# Tuning a nanobody against a SUI1 domain-containing protein

The target was a SUI1 domain-containing protein from Lichtheimia, possibly just one domain of it: MEYKQDHPDIRIQQRNGRKTWTIVQGLQKQFDTGKILKVLKKQLACNGKVVVDEHLGQVLQLSGDQRSKVAEFLVKEDVARKQDIHIHGF

The starting binder was a 118-residue nanobody: QVQLVESGGGLVRPGGSLRLSCAASGSIFSIYVMGWYRQAPGKQRELVARIKALGIADYADSVKGRFTISRDNAKNAVYLQMNSLKPEDTAVYYCNARLPLSPDSGYWGQGTQVTVSS

Folding the sequences together gives this model.
Amino acid sequence: MEYKQDHPDIRIQQRNGRKTWTIVQGLQKQFDTGKILKVLKKQLACNGKVVVDEHLGQVLQLSGDQRSKVAEFLVKEDVARKQDIHIHGF
Amino acid sequence: QVQLVESGGGLVRPGGSLRLSCAASGSIFSIYVMGWYRQAPGKQRELVARIKALGIADYADSVKGRFTISRDNAKNAVYLQMNSLKPEDTAVYYCNARLPLSPDSGYWGQGTQVTVSS
């Protein structure tokens, strides 16, 4: 039986034609998603929330296009390795 | 803002142990990367250990296996347990706090002297 690894997936989602959201999923369970949100909101001066999805689990939703900064944070905090992060929508 | 006060330094013989403490003021301590740096006379300040906002620790090669950093967010404190001390560990030890994405911002304590000598 092979282990599944949670690999962070970072993408843009446009909901109302005027709003862009950064969606972060696949964070390992051992990391406190609420604390991650708190740091990112402080450093990026953006809004955000944790959304619980039946299939995806806890998902971070951040206002604006925060893909590059989120990826940098995850690597600098050793939450994920650079090679394991998937950034979409370039 | 954040103020940092180190304590626990002193004189110890080689092979001994010390535990450094850093008391932090500030309501948002838990989101900071906390670190211990040291500076010997005539040398550049160097990283000893840091504990990231999410709790992962990182160590200089020269102290791995001998030093342990920990944090207590309820007490706004960070600690450095130093075991198997060597004369080369003699330095002023400084506590540092910075946000993960802001390499140019940071708060420093005044330092505590650690002397390892016979």

The site spanned the target's helical stretches K35–L44 and K69–E77, plus loop residues including D78. It mixed hydrophobic side chains (I36, V39, F73) with lysines, acids and the polar Q43. The nanobody approached with all three binding loops, CDR1, CDR2 and CDR3.

Every structure and binding effect here was computed, not measured. Numbering is sequential along each chain, not an antibody scheme. Each round was compared with the parent sequence, the best design up to then.

## Round 1: S30A + A53I + L54I + L99G

In CDR1, S30 grazed target K35. In CDR2, A53 and L54 made backbone hydrogen bonds to target E77, with A53 also bonding to K35 and L54 lying against K35, I36 and F73. CDR3's L99 touched target Q43.

Modeling suggested that the binder lost much of its affinity. No reliable pose emerged, and no single substitution could be blamed.

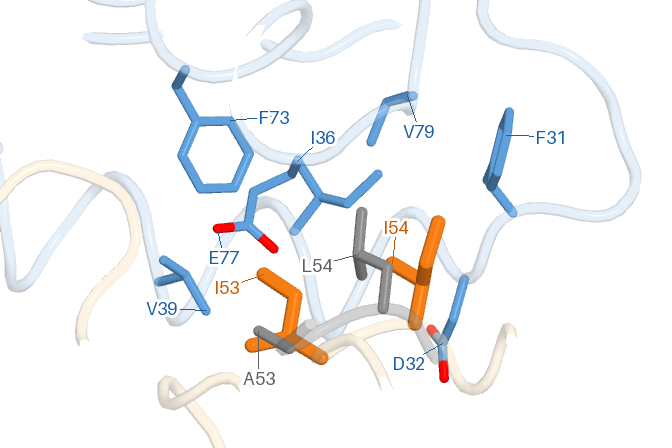
L54I and A53I near target I36, V39, F73 and E77, with old side chains gray, new ones orange and target residues blue. Dashes in these pictures mark polar contacts in a single prediction; the text goes by what most predictions agree on, which may be fewer bonds.

## Round 2: S30D + L101N

S30 had little contact to lose, while CDR3's L101 rested on target Q43, E72 and F73 and hydrogen-bonded to Q43 through its backbone.

Predicted binding deteriorated sharply, and the pose became uncertain. A polar asparagine may have been a poor substitute for leucine against the target's phenylalanine, though it was not tested alone.

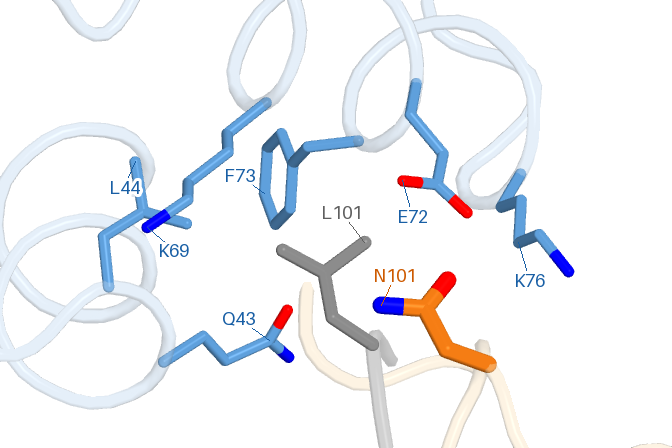
L101N with target Q43, E72 and F73.

## Round 3: K52W + P100K

CDR2's K52 formed a salt bridge with target D78, hydrogen-bonded to the K76 backbone and lay along E77. CDR3's P100 sat against target V39, F73 and E77.

The computed call was that binding fell steeply, with no dependable placement. Removing a salt bridge and putting a charge near hydrophobic surface were both plausible causes.

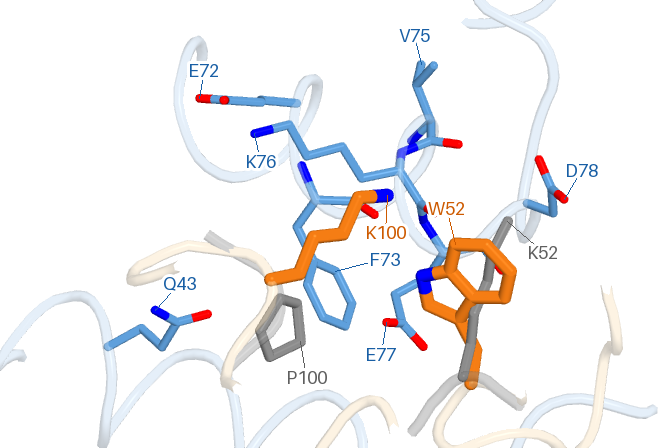
P100K and K52W overlaid on the parent's pose, near target F73, K76, E77 and D78.

## Round 4: L99N + S102L

Both CDR3 residues met target Q43, L99 by packing and S102 by a hydrogen bond.

The binder bearing this pair was predicted to stick less well than the parent. Swapping the polar and hydrophobic roles may have disturbed the fit around target Q43, but the pose was too uncertain to tell.

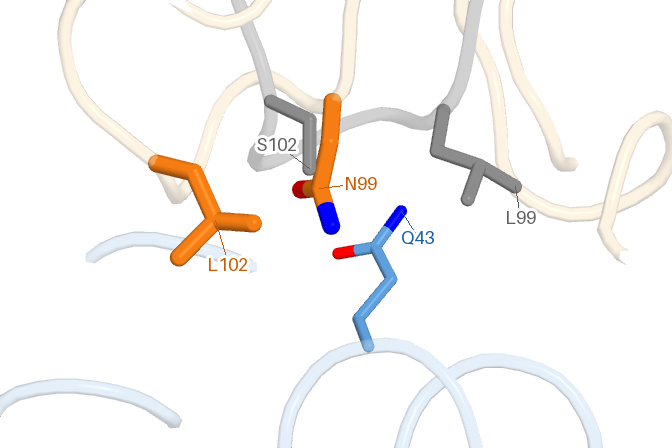
L99N and S102L beside target Q43.

## Round 5: I31L

The binder's I31, in CDR1, nestled against target K38, V39 and K42.

With leucine there, predicted binding stayed flat, and the parent was kept. L31 still touched target V39 and K42 but not K38. Binder I28 and L99 settled against target K42 and binder S30's backbone bonded to target K35, while binder I56 left target F31. These small shifts apparently cancelled out.

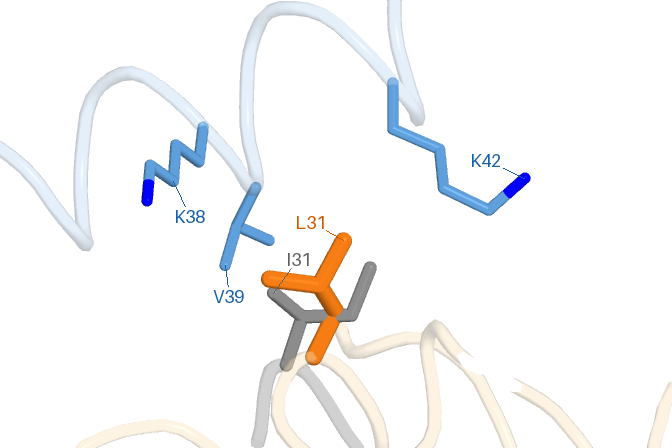
I31L with target K38, V39 and K42.

## Round 6: I28D

I28, in CDR1, only brushed target K42.

Modeling suggested that the binder gained affinity, and I28D was carried forward. The aspartate formed a salt bridge with target K38. Binder S30's backbone also bonded to target K35, and binder L99 and L101 reached target K42 and K69, respectively. An acid probably suited this lysine-rich helix better than an underused hydrophobic side chain.

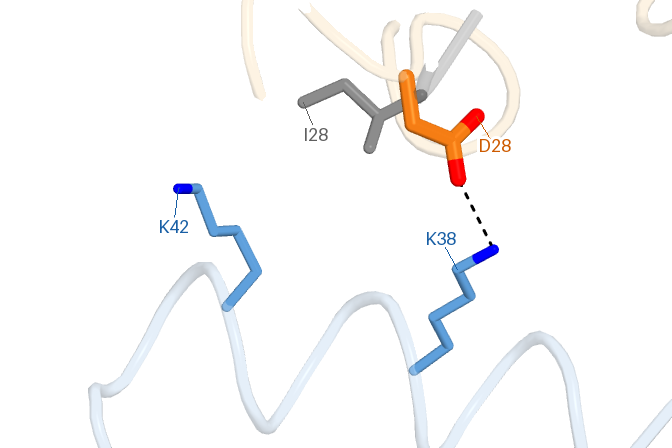
I28D with target K38 and K42.

## Round 7: S102M

In the new parent, S102 made only glancing contact with target Q43.

Predicted binding weakened. Methionine hardly touched that glutamine either, while binder L99 lost target K42 and Q43, and binder L101 lost target K69. The longer hydrophobic side chain may have shifted CDR3 without offering anything in return.

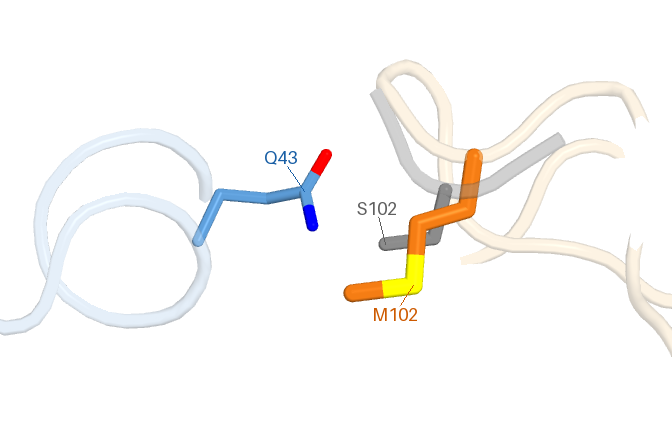
S102M beside target Q43.

## Round 8: K52H

K52 still engaged the target's K76 backbone, E77 and D78.

The prediction here was a large drop in binding, with no trustworthy pose. Histidine is shorter than lysine and mostly uncharged at neutral pH, so it probably could not replace the salt bridge to target D78.

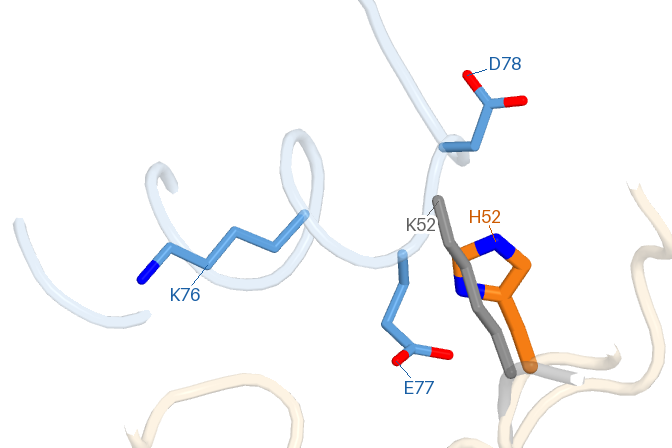
K52H with target K76, E77 and D78.

## Round 9: K52Q

The same lysine, with its salt bridge to target D78, became a neutral glutamine.

This binder was predicted to stick far less well than the parent. Q52 nevertheless kept the contacts with target K76 and E77, and even hydrogen-bonded to D78. With the partners unchanged, the missing positive charge was the likeliest explanation.

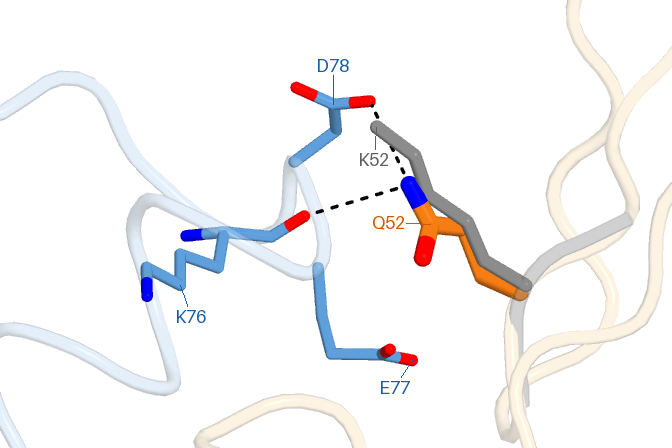
K52Q with target K76, E77 and D78.

## Round 10: S30R

S30 now hydrogen-bonded to target K35 through its backbone.

With arginine in its place, predicted binding went down sharply. R30 put a positive charge close to target K38, and binder L99 and L101 lost their respective contacts with target K42 and K69. Repulsion from the lysine-rich helix probably unsettled the wider interface.

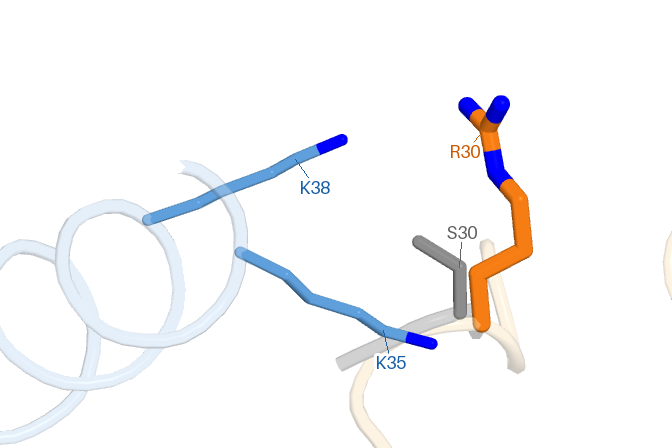
S30R with target K35 and K38.

## Round 11: S30D + I56A

S30 had its backbone bond to target K35, and CDR2's I56 leaned on target D78.

Modeling suggested that affinity rose, and both substitutions joined the parent sequence. D30 lay against target K35 and formed a salt bridge with K38, which binder D28 now also packed against. A56 still touched target D78. On the cost side, binder A53 lost its bond to target K35, and binder D58 came near the like-charged target D78.

The new salt bridge was an appealing explanation, though neither substitution was isolated. The result also cast more suspicion on L101N in round 2.

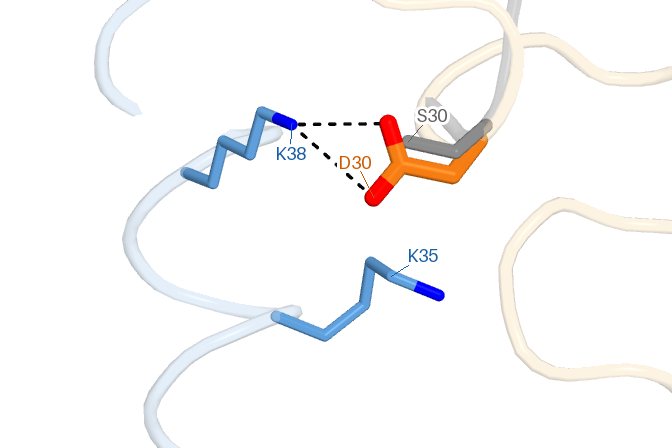
S30D with target K35 and K38.

## Round 12: I31Y + A53Y + L54Y + P100W

These binder residues covered the middle of the site: I31 and P100 flanked target V39, while A53 and L54 bonded to target E77 through their backbones.

Predicted binding deteriorated badly, and no convincing complex formed. So many large aromatic rings may simply have overcrowded the interface.

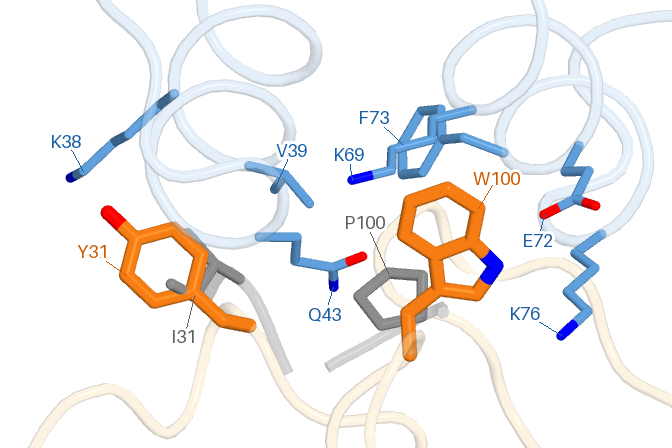
P100W and I31Y near target K38, V39, Q43 and F73.

## Round 13: I31Y + V33I + A56F + P100K

Binder I31 touched target K38, V39 and K42, and binder P100 touched target V39, F73 and E77. CDR1's V33 skimmed target E77, and binder A56 met target D78.

The computed call was a steep fall in binding, without a reliable pose. Every substitution added bulk, but their effects could not be separated.

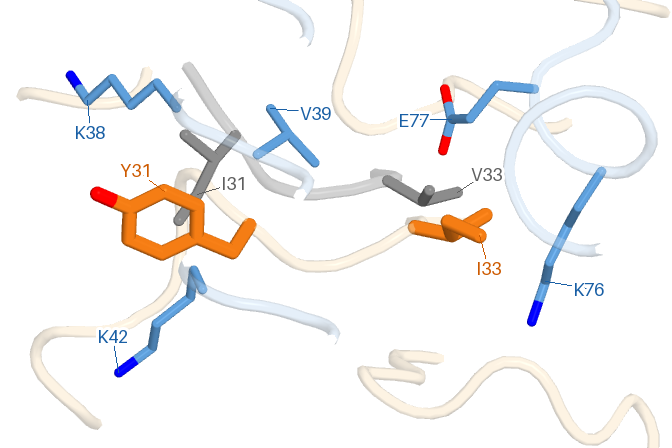
I31Y and V33I near target K38, V39, K42 and E77.

## Round 14: D30N + I31L + V33I + P100L

Binder D30 held a salt bridge to target K38, while binder I31 and P100 touched target V39 and binder V33 grazed target E77.

This variant was predicted to stick much less well than the parent, and its placement was unclear. I31L alone had been tolerated earlier, which hinted at the lost charge or the other size increases.

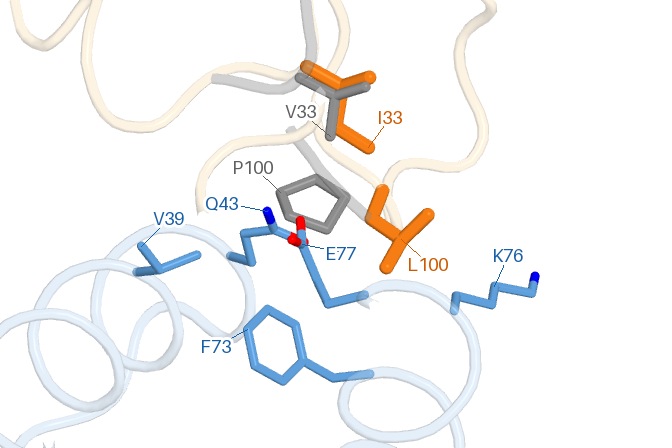
P100L and V33I near target V39, F73 and E77.

## Round 15: L99D

L99 rested against target K42 and Q43.

With aspartate there, predicted binding went down a long way, and no settled pose remained. A nearby lysine was evidently not enough to make an acid welcome. Leucine's packing probably mattered, consistent with the losses in variants carrying glycine or asparagine here.

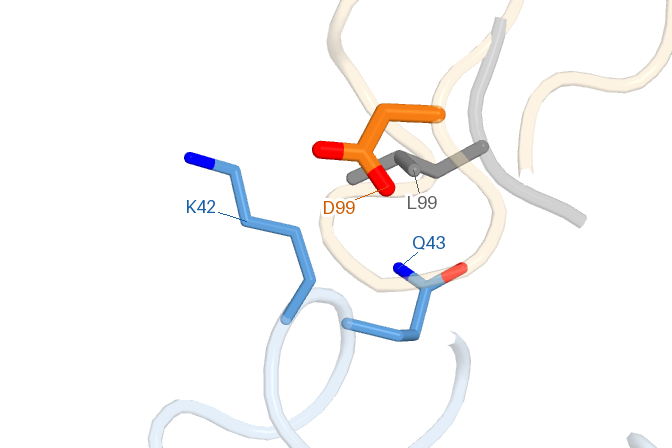
L99D overlaid on the parent's pose, beside target K42 and Q43.

## Round 16: D30N + K52Q + L54E + L101K

Binder D30 and K52 formed salt bridges with target K38 and D78, respectively. Binder L54 touched target K35, I36 and E77, and binder L101 touched target Q43, K69, E72 and F73.

Modeling suggested a large loss of affinity, with no credible pose. K52Q had been costly alone, and charging both leucines may have compounded the damage.

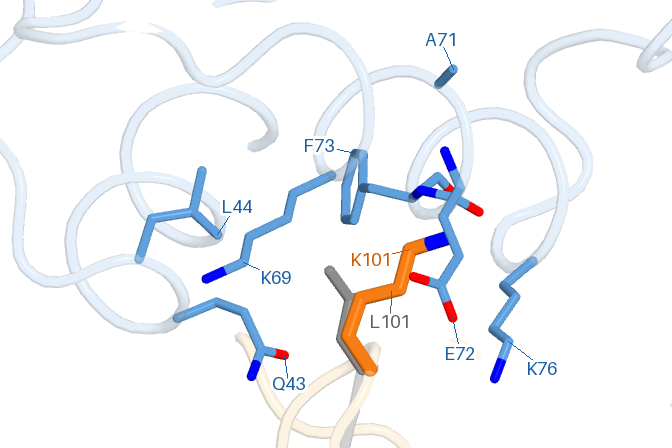
L101K overlaid on the parent's pose, near target Q43, K69, E72 and F73.

## Round 17: M34L + A57I + P100D + S102D

Binder M34 (CDR1) and A57 (CDR2) had no steady target contact. Binder P100 sat on target V39, F73 and E77, and binder S102 hydrogen-bonded to target Q43.

Predicted binding improved, and all four substitutions were carried forward. D100 hydrogen-bonded to target Q43, made backbone bonds with Q43 and K76, and packed against F73, K76 and E77, despite sharing E77's charge. Binder L34, I57 and D102 made no lasting contacts.

In CDR1, D28 moved its salt bridge from target K38 to K42, D30 stopped touching target K35, and I31 gained a backbone bond to target Q43. D100's polar network was a plausible source of the gain, though the other substitutions could have reshaped the loops.

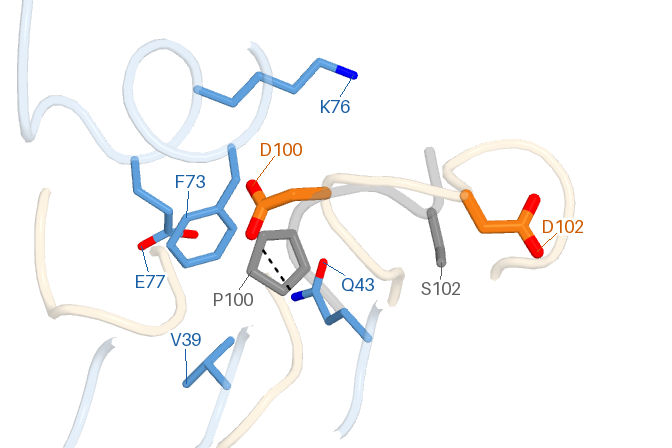
P100D and S102D near target Q43, F73, K76 and E77.

## Round 18: D30E + D100N

Binder D30 paired with target K38, and binder D100 linked target Q43 and K76.

The computed call was that binding went down. E30 kept the salt bridge and packed against target K38. N100 held on to target K76 and hydrogen-bonded to E77, but lost Q43 and F73. Those losses seemed the likelier cause, although a cost from the longer E30 could not be excluded.

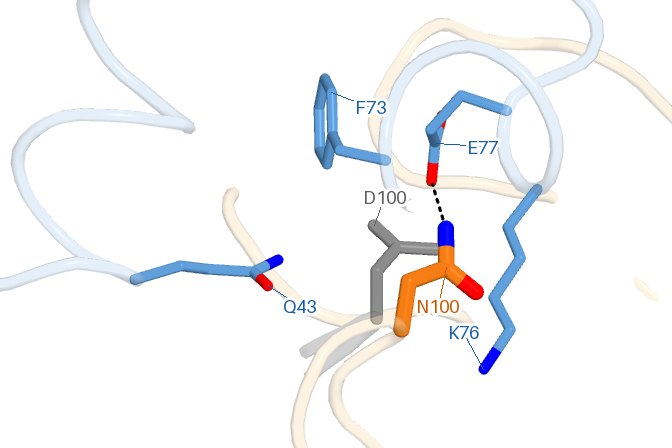
D100N with target Q43, F73, K76 and E77.

## Round 19: D100Y

D100 sat among target Q43, F73, K76 and E77.

The tyrosine-bearing binder was predicted to stick far less well than the parent. Y100 merely rested on target K76, without hydrogen bonds. Binder L101 gained packing with target Q43 but lost K69, binder I31 lost its bond to target Q43, and binder D28 lost packing with target K42. The ring was probably too large for this spot.

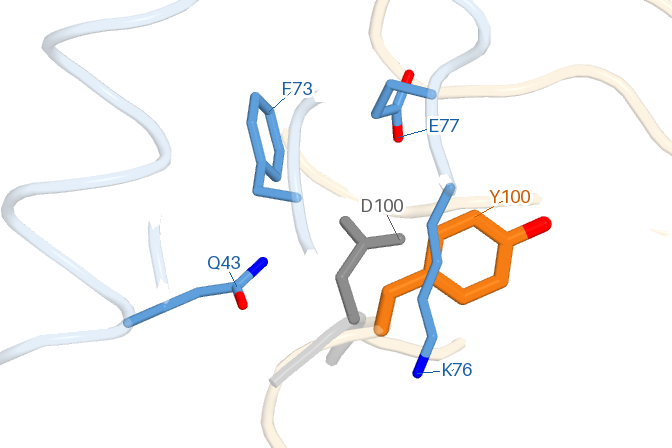
D100Y with target Q43, F73, K76 and E77.

## What this target wants

The best design came from round 17 and carried I28D + S30D + M34L + I56A + A57I + P100D + S102D. Its modelled interface was confident, and its predicted binding far exceeded the starting nanobody's.

Final sequence: QVQLVESGGGLVRPGGSLRLSCAASGSDFDIYVLGWYRQAPGKQRELVARIKALGAIDYADSVKGRFTISRDNAKNAVYLQMNSLKPEDTAVYYCNARLDLDPDSGYWGQGTQVTVSS

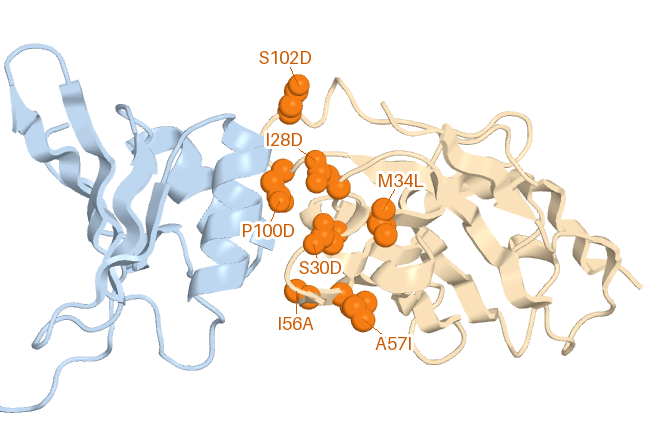
The final complex, with the target pale blue, the binder pale orange and side chains that differ from the start as orange spheres.

The predictions favored complementary charges at both ends of the site: acids at binder positions 28 and 30 facing target K42 and K38, and lysine at binder position 52 facing target D78. In between, they favored moderately sized hydrophobic side chains. Binder I31 (or leucine) covered target V39, binder L54 covered target I36 and F73, binder L99 met target Q43, and binder L101 lay against target L44, K69, E72 and F73. The backbones of binder A53 and L54 held target E77. At binder position 100, the preferred design had a compact aspartate bonding to target Q43 and K76.

The predictions argued most clearly against a positive charge at binder position 30, a neutral residue at 52, aspartate at 99, tyrosine at 100 and methionine at 102. Adding bulk across the center or making the interface leucines polar also looked unfavorable, though that evidence came mostly from combined substitutions.